# Fitting a minibinder to a universal stress protein

The site on this universal stress protein from Weissella poses a mixed chemical problem. Hydrophobic side chains lie beside exposed backbone and a cluster of histidines and charged residues. A binder has to cover the oily surface while compensating any polar groups it cuts off from water.

Target sequence: MATESMNYKNILAPVDGSDISKRIVEKASAVAVRNNTRLDLLYVIDTNSLSGLAGMSISGDVVYQLVQDAEEKLAEYKALASKEGVSDVDIHVRFGSPKTVIARDFPADHDTELIMLGKSGLNALERLLVGSVTAFVIQNATVDVLIVQ

Starting minibinder, 94 residues: SSKEESEALLSLIDSLEEAAKNGASPEELAAMIQDFLKKNPQLKTVFPFANPSSSPDPEEEAAKFEALLKAVDAEDFVLFIKTNALDFIKYKNQ

A model of the two together, with the target as the first chain:
């Protein structure tokens, strides 16, 4: 074991229900356990996706259902983090643009010290892509960023 | 202070809920929020979708915000605001 560990008080791990989110939560949980840090799990509901629904017949419960769905997924990830040994894990739902909420707004509001994101994790020869959210956060975040491969 | 910010956000939520019950449109609710943010500029990060002027592309963000206001009713719009405000308040009320 190294004689010094990272000195982060909290970690932001954004999730979106994709397969990579489970790996991000597992890695973030391992880091949080080793460093005894708070883990913030964040699901951003993209307001731009809702704007694209303009002109469609939307029932009055669509937004409520989006929040409920996000909370259900976050509860699964929180249970995973707790099973991995994280003692201080919270879940968060935010409306906004994933890029700016993750890079700027949530870290400012929650005093985030480390952001953990996936790099598309591409092993396919033709697809070495960094996700647009990840690229934006790398360029614009004012805190440390760790990319989960 | 964080207590004053939380109290201001709770008051905003109450005002928005009352206005929605009284028939305010999403556009009228958005105007209330923009006025609130003028008085409370430190809280702009809580409602980034209602502050397009600080965006890298303000014209695009303003158009997206207008489209959002047309896509949702007042009750749903209040839920947007409430979701973000309560997340901030939860963190600040240690």

The binder engages mainly through helix 4, supported by helix 3 and nearby loops. Each candidate is made from, and compared with, the best design so far, called the template. All structures and outcomes here are model predictions, untested by experiment.

## 1. K64N and D87Y

K64, in binder helix 3, rests against target N48 and hydrogen-bonds through its backbone to target S51. D87, in helix 4, forms hydrogen bonds with target H92 and H110 and a salt bridge with target R94.

The pair comes out far behind in the prediction, with no reliable bound arrangement. Replacing a compact acid with a neutral ring probably disrupts the polar network, though K64N may also contribute.

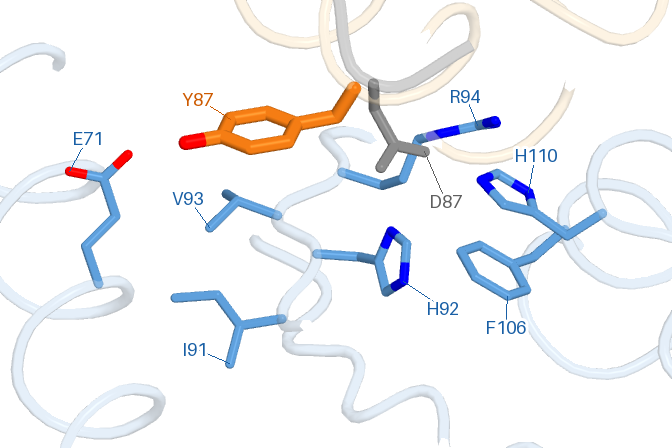
D87Y laid onto the template's pose, with the old side chain gray, the new one orange and target residues, including H92, R94 and H110, blue. Dashes in these pictures mark polar contacts in a single prediction; only those that persist from model to model count as bonds in the text.

## 2. S54Q, L79M and D87Y

Binder loop residue S54 only grazes target R104, while L79 in helix 4 lies against target V63 and Y64. D87 again exchanges its carboxylate for a phenol.

These mutations are expected to hurt badly, and the model cannot place the binder with confidence. D87Y, shared with the previous candidate, is a suspect, although neither isolates it.

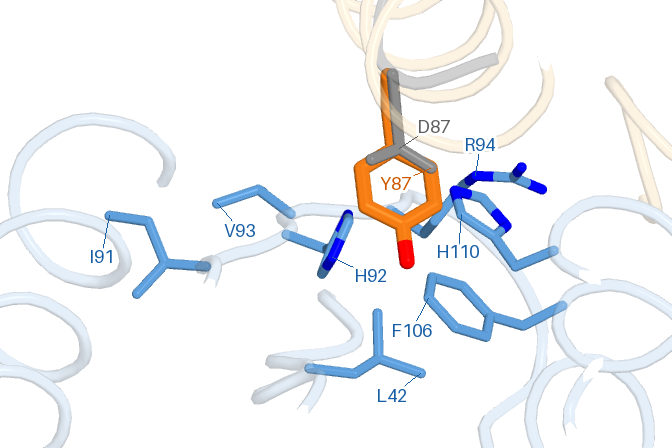
D87Y overlaid on the template's pose near target H92, R94, F106 and H110.

## 3. F80W

F80, in binder helix 4, sits among target L50, V63 and F95. Tryptophan keeps the aromatic character and adds a second ring.

The change is predicted to be severely damaging. No dependable pose emerges, so the cause must be inferred: the broad indole may not fit between these hydrophobic neighbors.

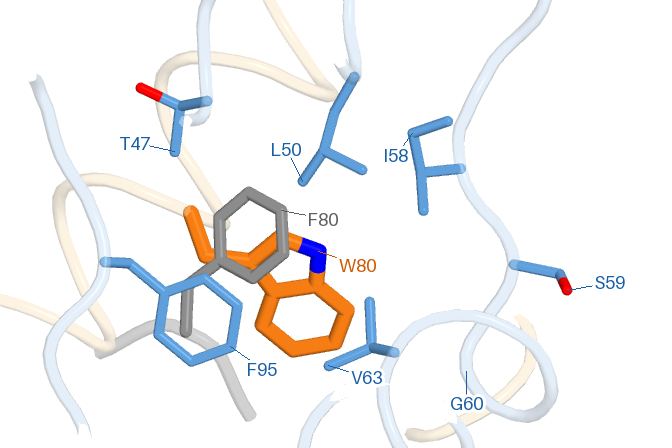
F80W among target T47, L50, V63 and F95.

## 4. L79H, D87V and Y91G

All three positions lie in binder helix 4. L79 covers target V63 and Y64, and D87 pairs with target R94. Y91 leans on target D109 and H110 and hydrogen-bonds to target D111.

In the prediction, this candidate falls far behind, and its binding geometry is uncertain. Any of the mutations could be responsible, since histidine brings polarity to a hydrophobic contact, valine removes a charge, and glycine tends to loosen helices.

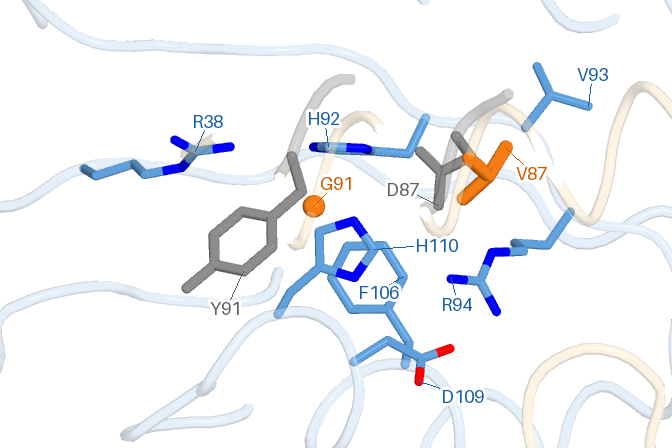
D87V and Y91G on the template's pose, beside target H92, R94, D109 and H110.

## 5. A71S

A71, in binder helix 3, touches target A54. Serine adds a hydroxyl to this small side chain.

The mutation is predicted to be tolerated, ranking about level, so the template keeps alanine. S71 lightly brushes target L50, S51 and M56 through I58. Binder D76 gains a hydrogen bond to the backbone of target G60, while binder K64 loses its bond to target S51. These shifts may roughly cancel.

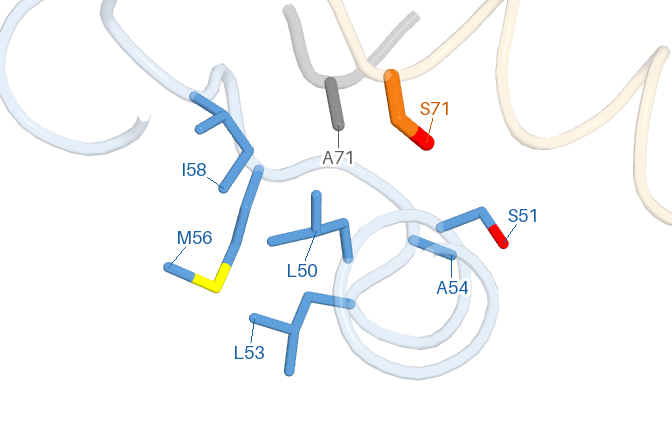
A71S near target L50, S51, A54 and I58.

## 6. D87L and F88Y

Binder D87 faces target H92, R94 and H110, and its neighbor F88 rests on target D109.

Together the mutations are expected to hurt greatly, leaving no trustworthy complex. Leucine branches like aspartate, but its side chain cannot form hydrogen bonds or salt bridges. That is a plausible cause, though the effect of F88Y cannot be separated.

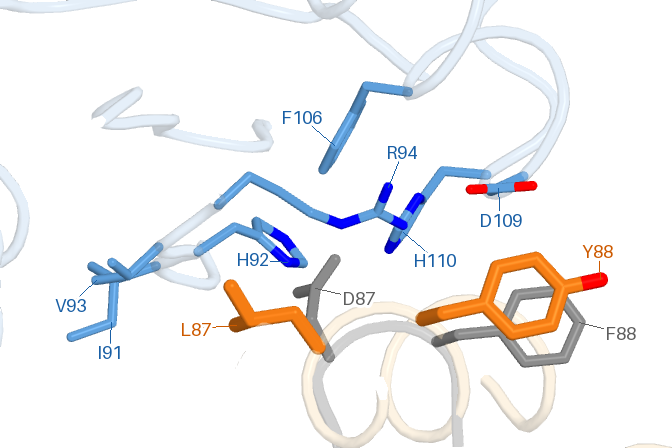
D87L and F88Y superimposed on the template's pose by target R94, D109 and H110.

## 7. F88H and K90L

Along binder helix 4, F88 meets target D109, while K90 only skims target D90 and I91.

This combination is predicted to be highly damaging even with D87 intact, and the binder finds no settled position. Histidine may pack less well, or losing lysine may weaken attraction to nearby target acids. The modest original contacts do not explain so large a drop.

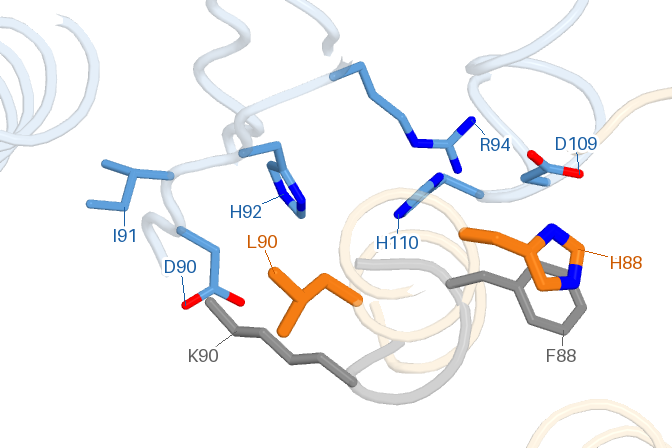
F88H and K90L on the template's pose, with target D90, I91, D109 and H110.

## 8. L68I, D87L and Y91F

L68 in binder helix 3 contacts target L50. In helix 4, D87 bonds to the target's histidines, and Y91 to target D111.

The candidate comes out far behind in the prediction, without a credible pose. It removes both a carboxylate and a hydroxyl, so lost polar contacts are a likely cause. Isoleucine may also suit the helix less well.

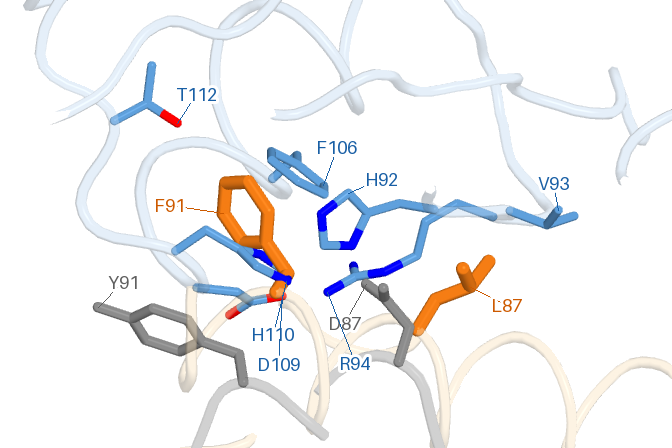
D87L and Y91F laid onto the template's pose near target H92, R94, D109 and H110.

## 9. D87L

Here binder D87, the partner of target H92, R94 and H110, changes alone.

The predicted damage is severe, and again no reliable complex forms. D87L is thus sufficient for a large loss and could account for candidates 6 and 8, leaving their other mutations unjudged. This cluster appears to need a charged hydrogen-bond acceptor, consistent with the tyrosine and valine variants.

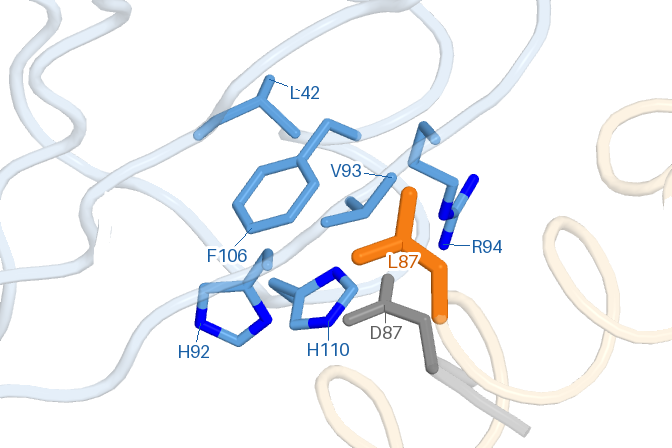
D87L overlaid on the template's pose among target H92, R94, F106 and H110.

## 10. N84Y, K90N and Y91F

Binder N84 lies against target R94 and F95 and hydrogen-bonds to the latter's backbone. Farther along helix 4, K90 grazes target D90 and I91, and Y91 bonds to target D111.

The set is expected to hurt substantially, so the starting design remains the template. Its new contacts cannot be assigned with confidence. Tyrosine may be too long to reproduce asparagine's bond to the strand, but N84Y is not tested alone.

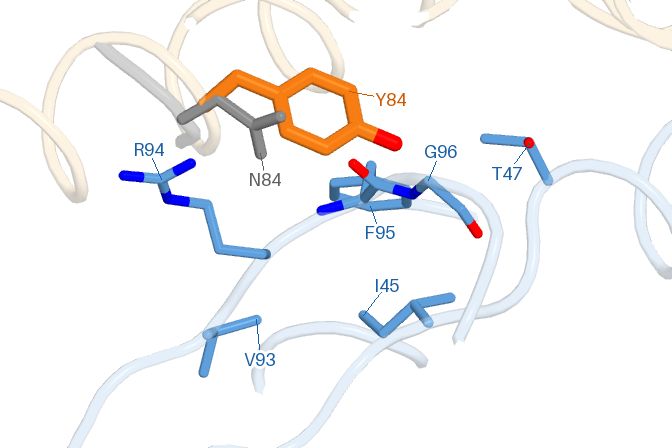
N84Y on the template's pose beside target V93, R94, F95 and G96.

## 11. D76A, F80Y and Y91H

These mutations span binder helix 4. D76 touches target G60 and V63, F80 meets target L50, V63 and F95, and Y91 reaches target D109, H110 and D111.

The candidate comes out far ahead in the prediction and becomes the template. A76 fits against target S59 and V63. Y80 stays on target F95 and hydrogen-bonds to target T47, while H91 retains only target H110.

Elsewhere, the backbone of binder T45 bonds to target R94. Binder A71 moves from target A54 to S51 and pairs backbone to backbone with target I58, while binder K64 loses its bond to target S51. Removing an acid from a hydrophobic surface and adding a well-placed hydroxyl may both help, but no single mutation can be credited.

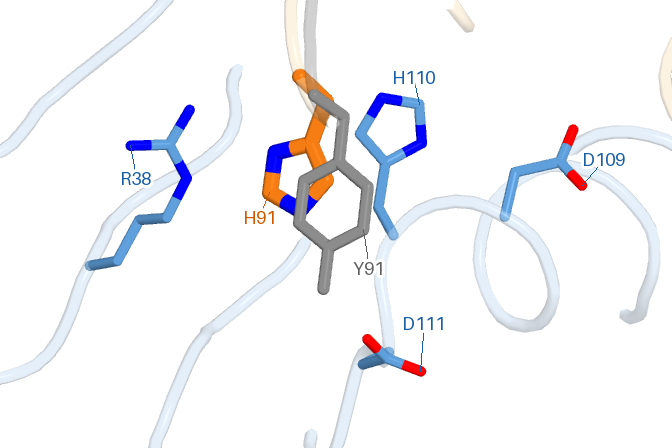
Y91H beside target R38, D109, H110 and D111.

## 12. V72I

V72, in the loop between binder helices 3 and 4, makes only glancing contact with target S57 and I58.

Isoleucine is predicted to be advantageous and joins the template. Both I72 and binder A71 now pack against target I58, although A71 leaves target S51 and binder L68 leaves target T47. The extra carbon probably closes a small hydrophobic gap.

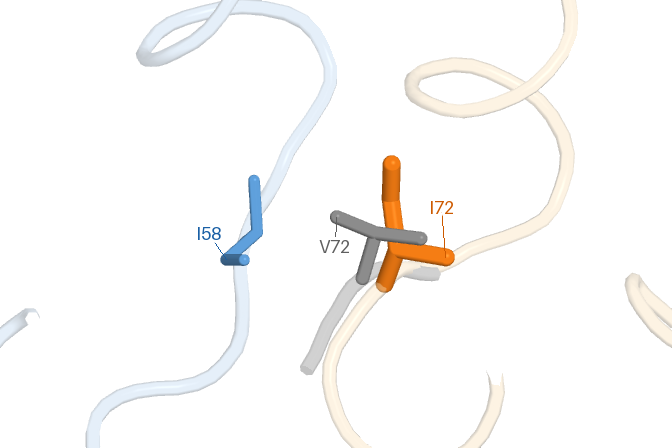
V72I next to target I58.

## 13. T45K

Binder loop residue T45 rests on target D105, hydrogen-bonds to target D109 and uses its backbone to bond to target R94.

Lysine comes out behind in the prediction, so threonine stays. K45 lies along target A108 and D109, losing those hydrogen bonds without gaining a salt bridge. A short, well-positioned hydroxyl seems more useful here than a positive charge on a flexible chain.

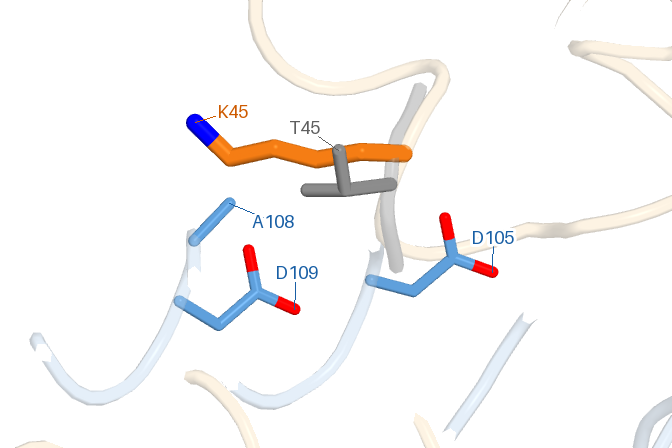
T45K near target D105, A108 and D109.

## 14. D73V and L79D

Binder loop residue D73 shares a backbone hydrogen bond with target I58, and L79 covers target V63 and Y64.

The pair is expected to hurt severely and is not kept. No convincing pose results. Placing aspartate against a hydrophobic patch probably carries a steep desolvation cost, and valine could also distort the loop.

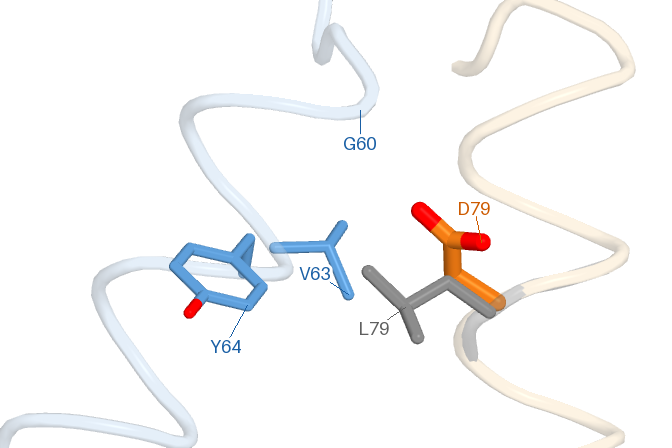
L79D laid onto the template's pose by target G60, V63 and Y64.

## 15. F65L and Y80M

F65, in binder helix 3, has no persistent target contact. In the current template, Y80 lies against target T47 and F95.

The mutations are expected to help, and both are carried forward. L65 still makes no steady contact, while M80 rests on target F95, now joined by binder P48. Binder K64 and A71 lose their packing on target N48 and I58, respectively, and binder K90 loses a hydrogen bond to target I91. Flexible methionine may allow a closer fit around target F95, or L65 may adjust the binder's own packing; their effects are not separated.

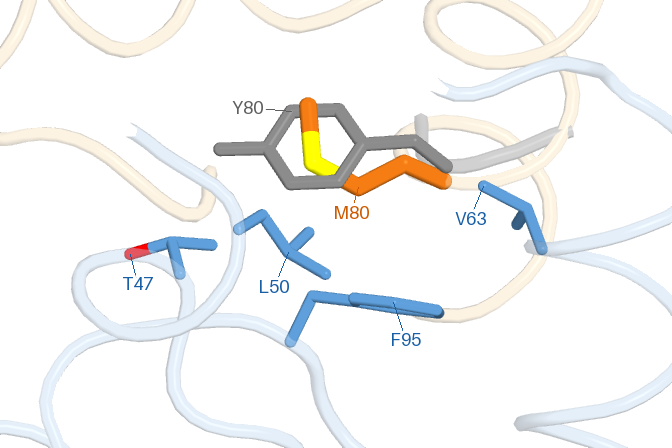
Y80M among target T47, L50, V63 and F95.

## The resulting design

Candidate 15 is the best overall, far ahead of the start in the prediction and with a confidently modelled interface. It carries F65L, V72I, D76A, F80M and Y91H.

Final sequence: SSKEESEALLSLIDSLEEAAKNGASPEELAAMIQDFLKKNPQLKTVFPFANPSSSPDPEEEAAKLEALLKAIDAEAFVLMIKTNALDFIKHKNQ

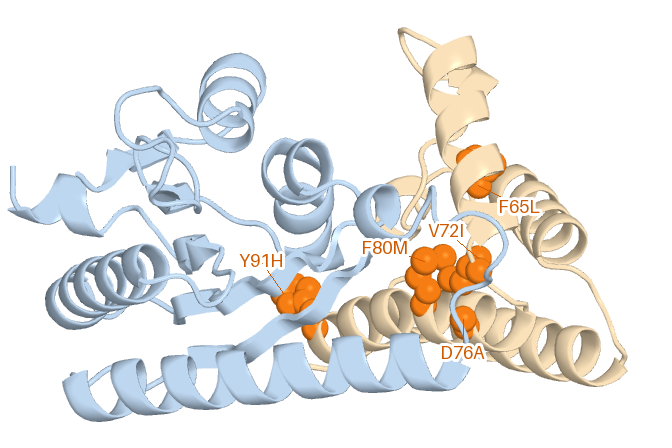
The final complex, with the target pale blue, the binder pale orange and side chains that differ from the start as orange spheres.

## What this target wants

The predictions favor a binder helix with a hydrophobic stretch followed by a polar one. A76, L79 and M80 cover target V63, Y64 and F95, while N84 bonds to the target's strand backbone and D87 engages target H92, R94 and H110. F88 and H91 extend the contact over target D109 and H110. In the binder's loops, the favored residues are a hydrogen-bonding threonine at 45 and an isoleucine at 72, flanked by backbone bonds to target I58.

The predictions argue most directly against removing the binder's acid at 87, placing tryptophan at 80 or using lysine at 45. Polar residues at 79, a bulky ring at 84 and substitutions at 88 also look unfavorable, though that evidence comes only from combined mutations.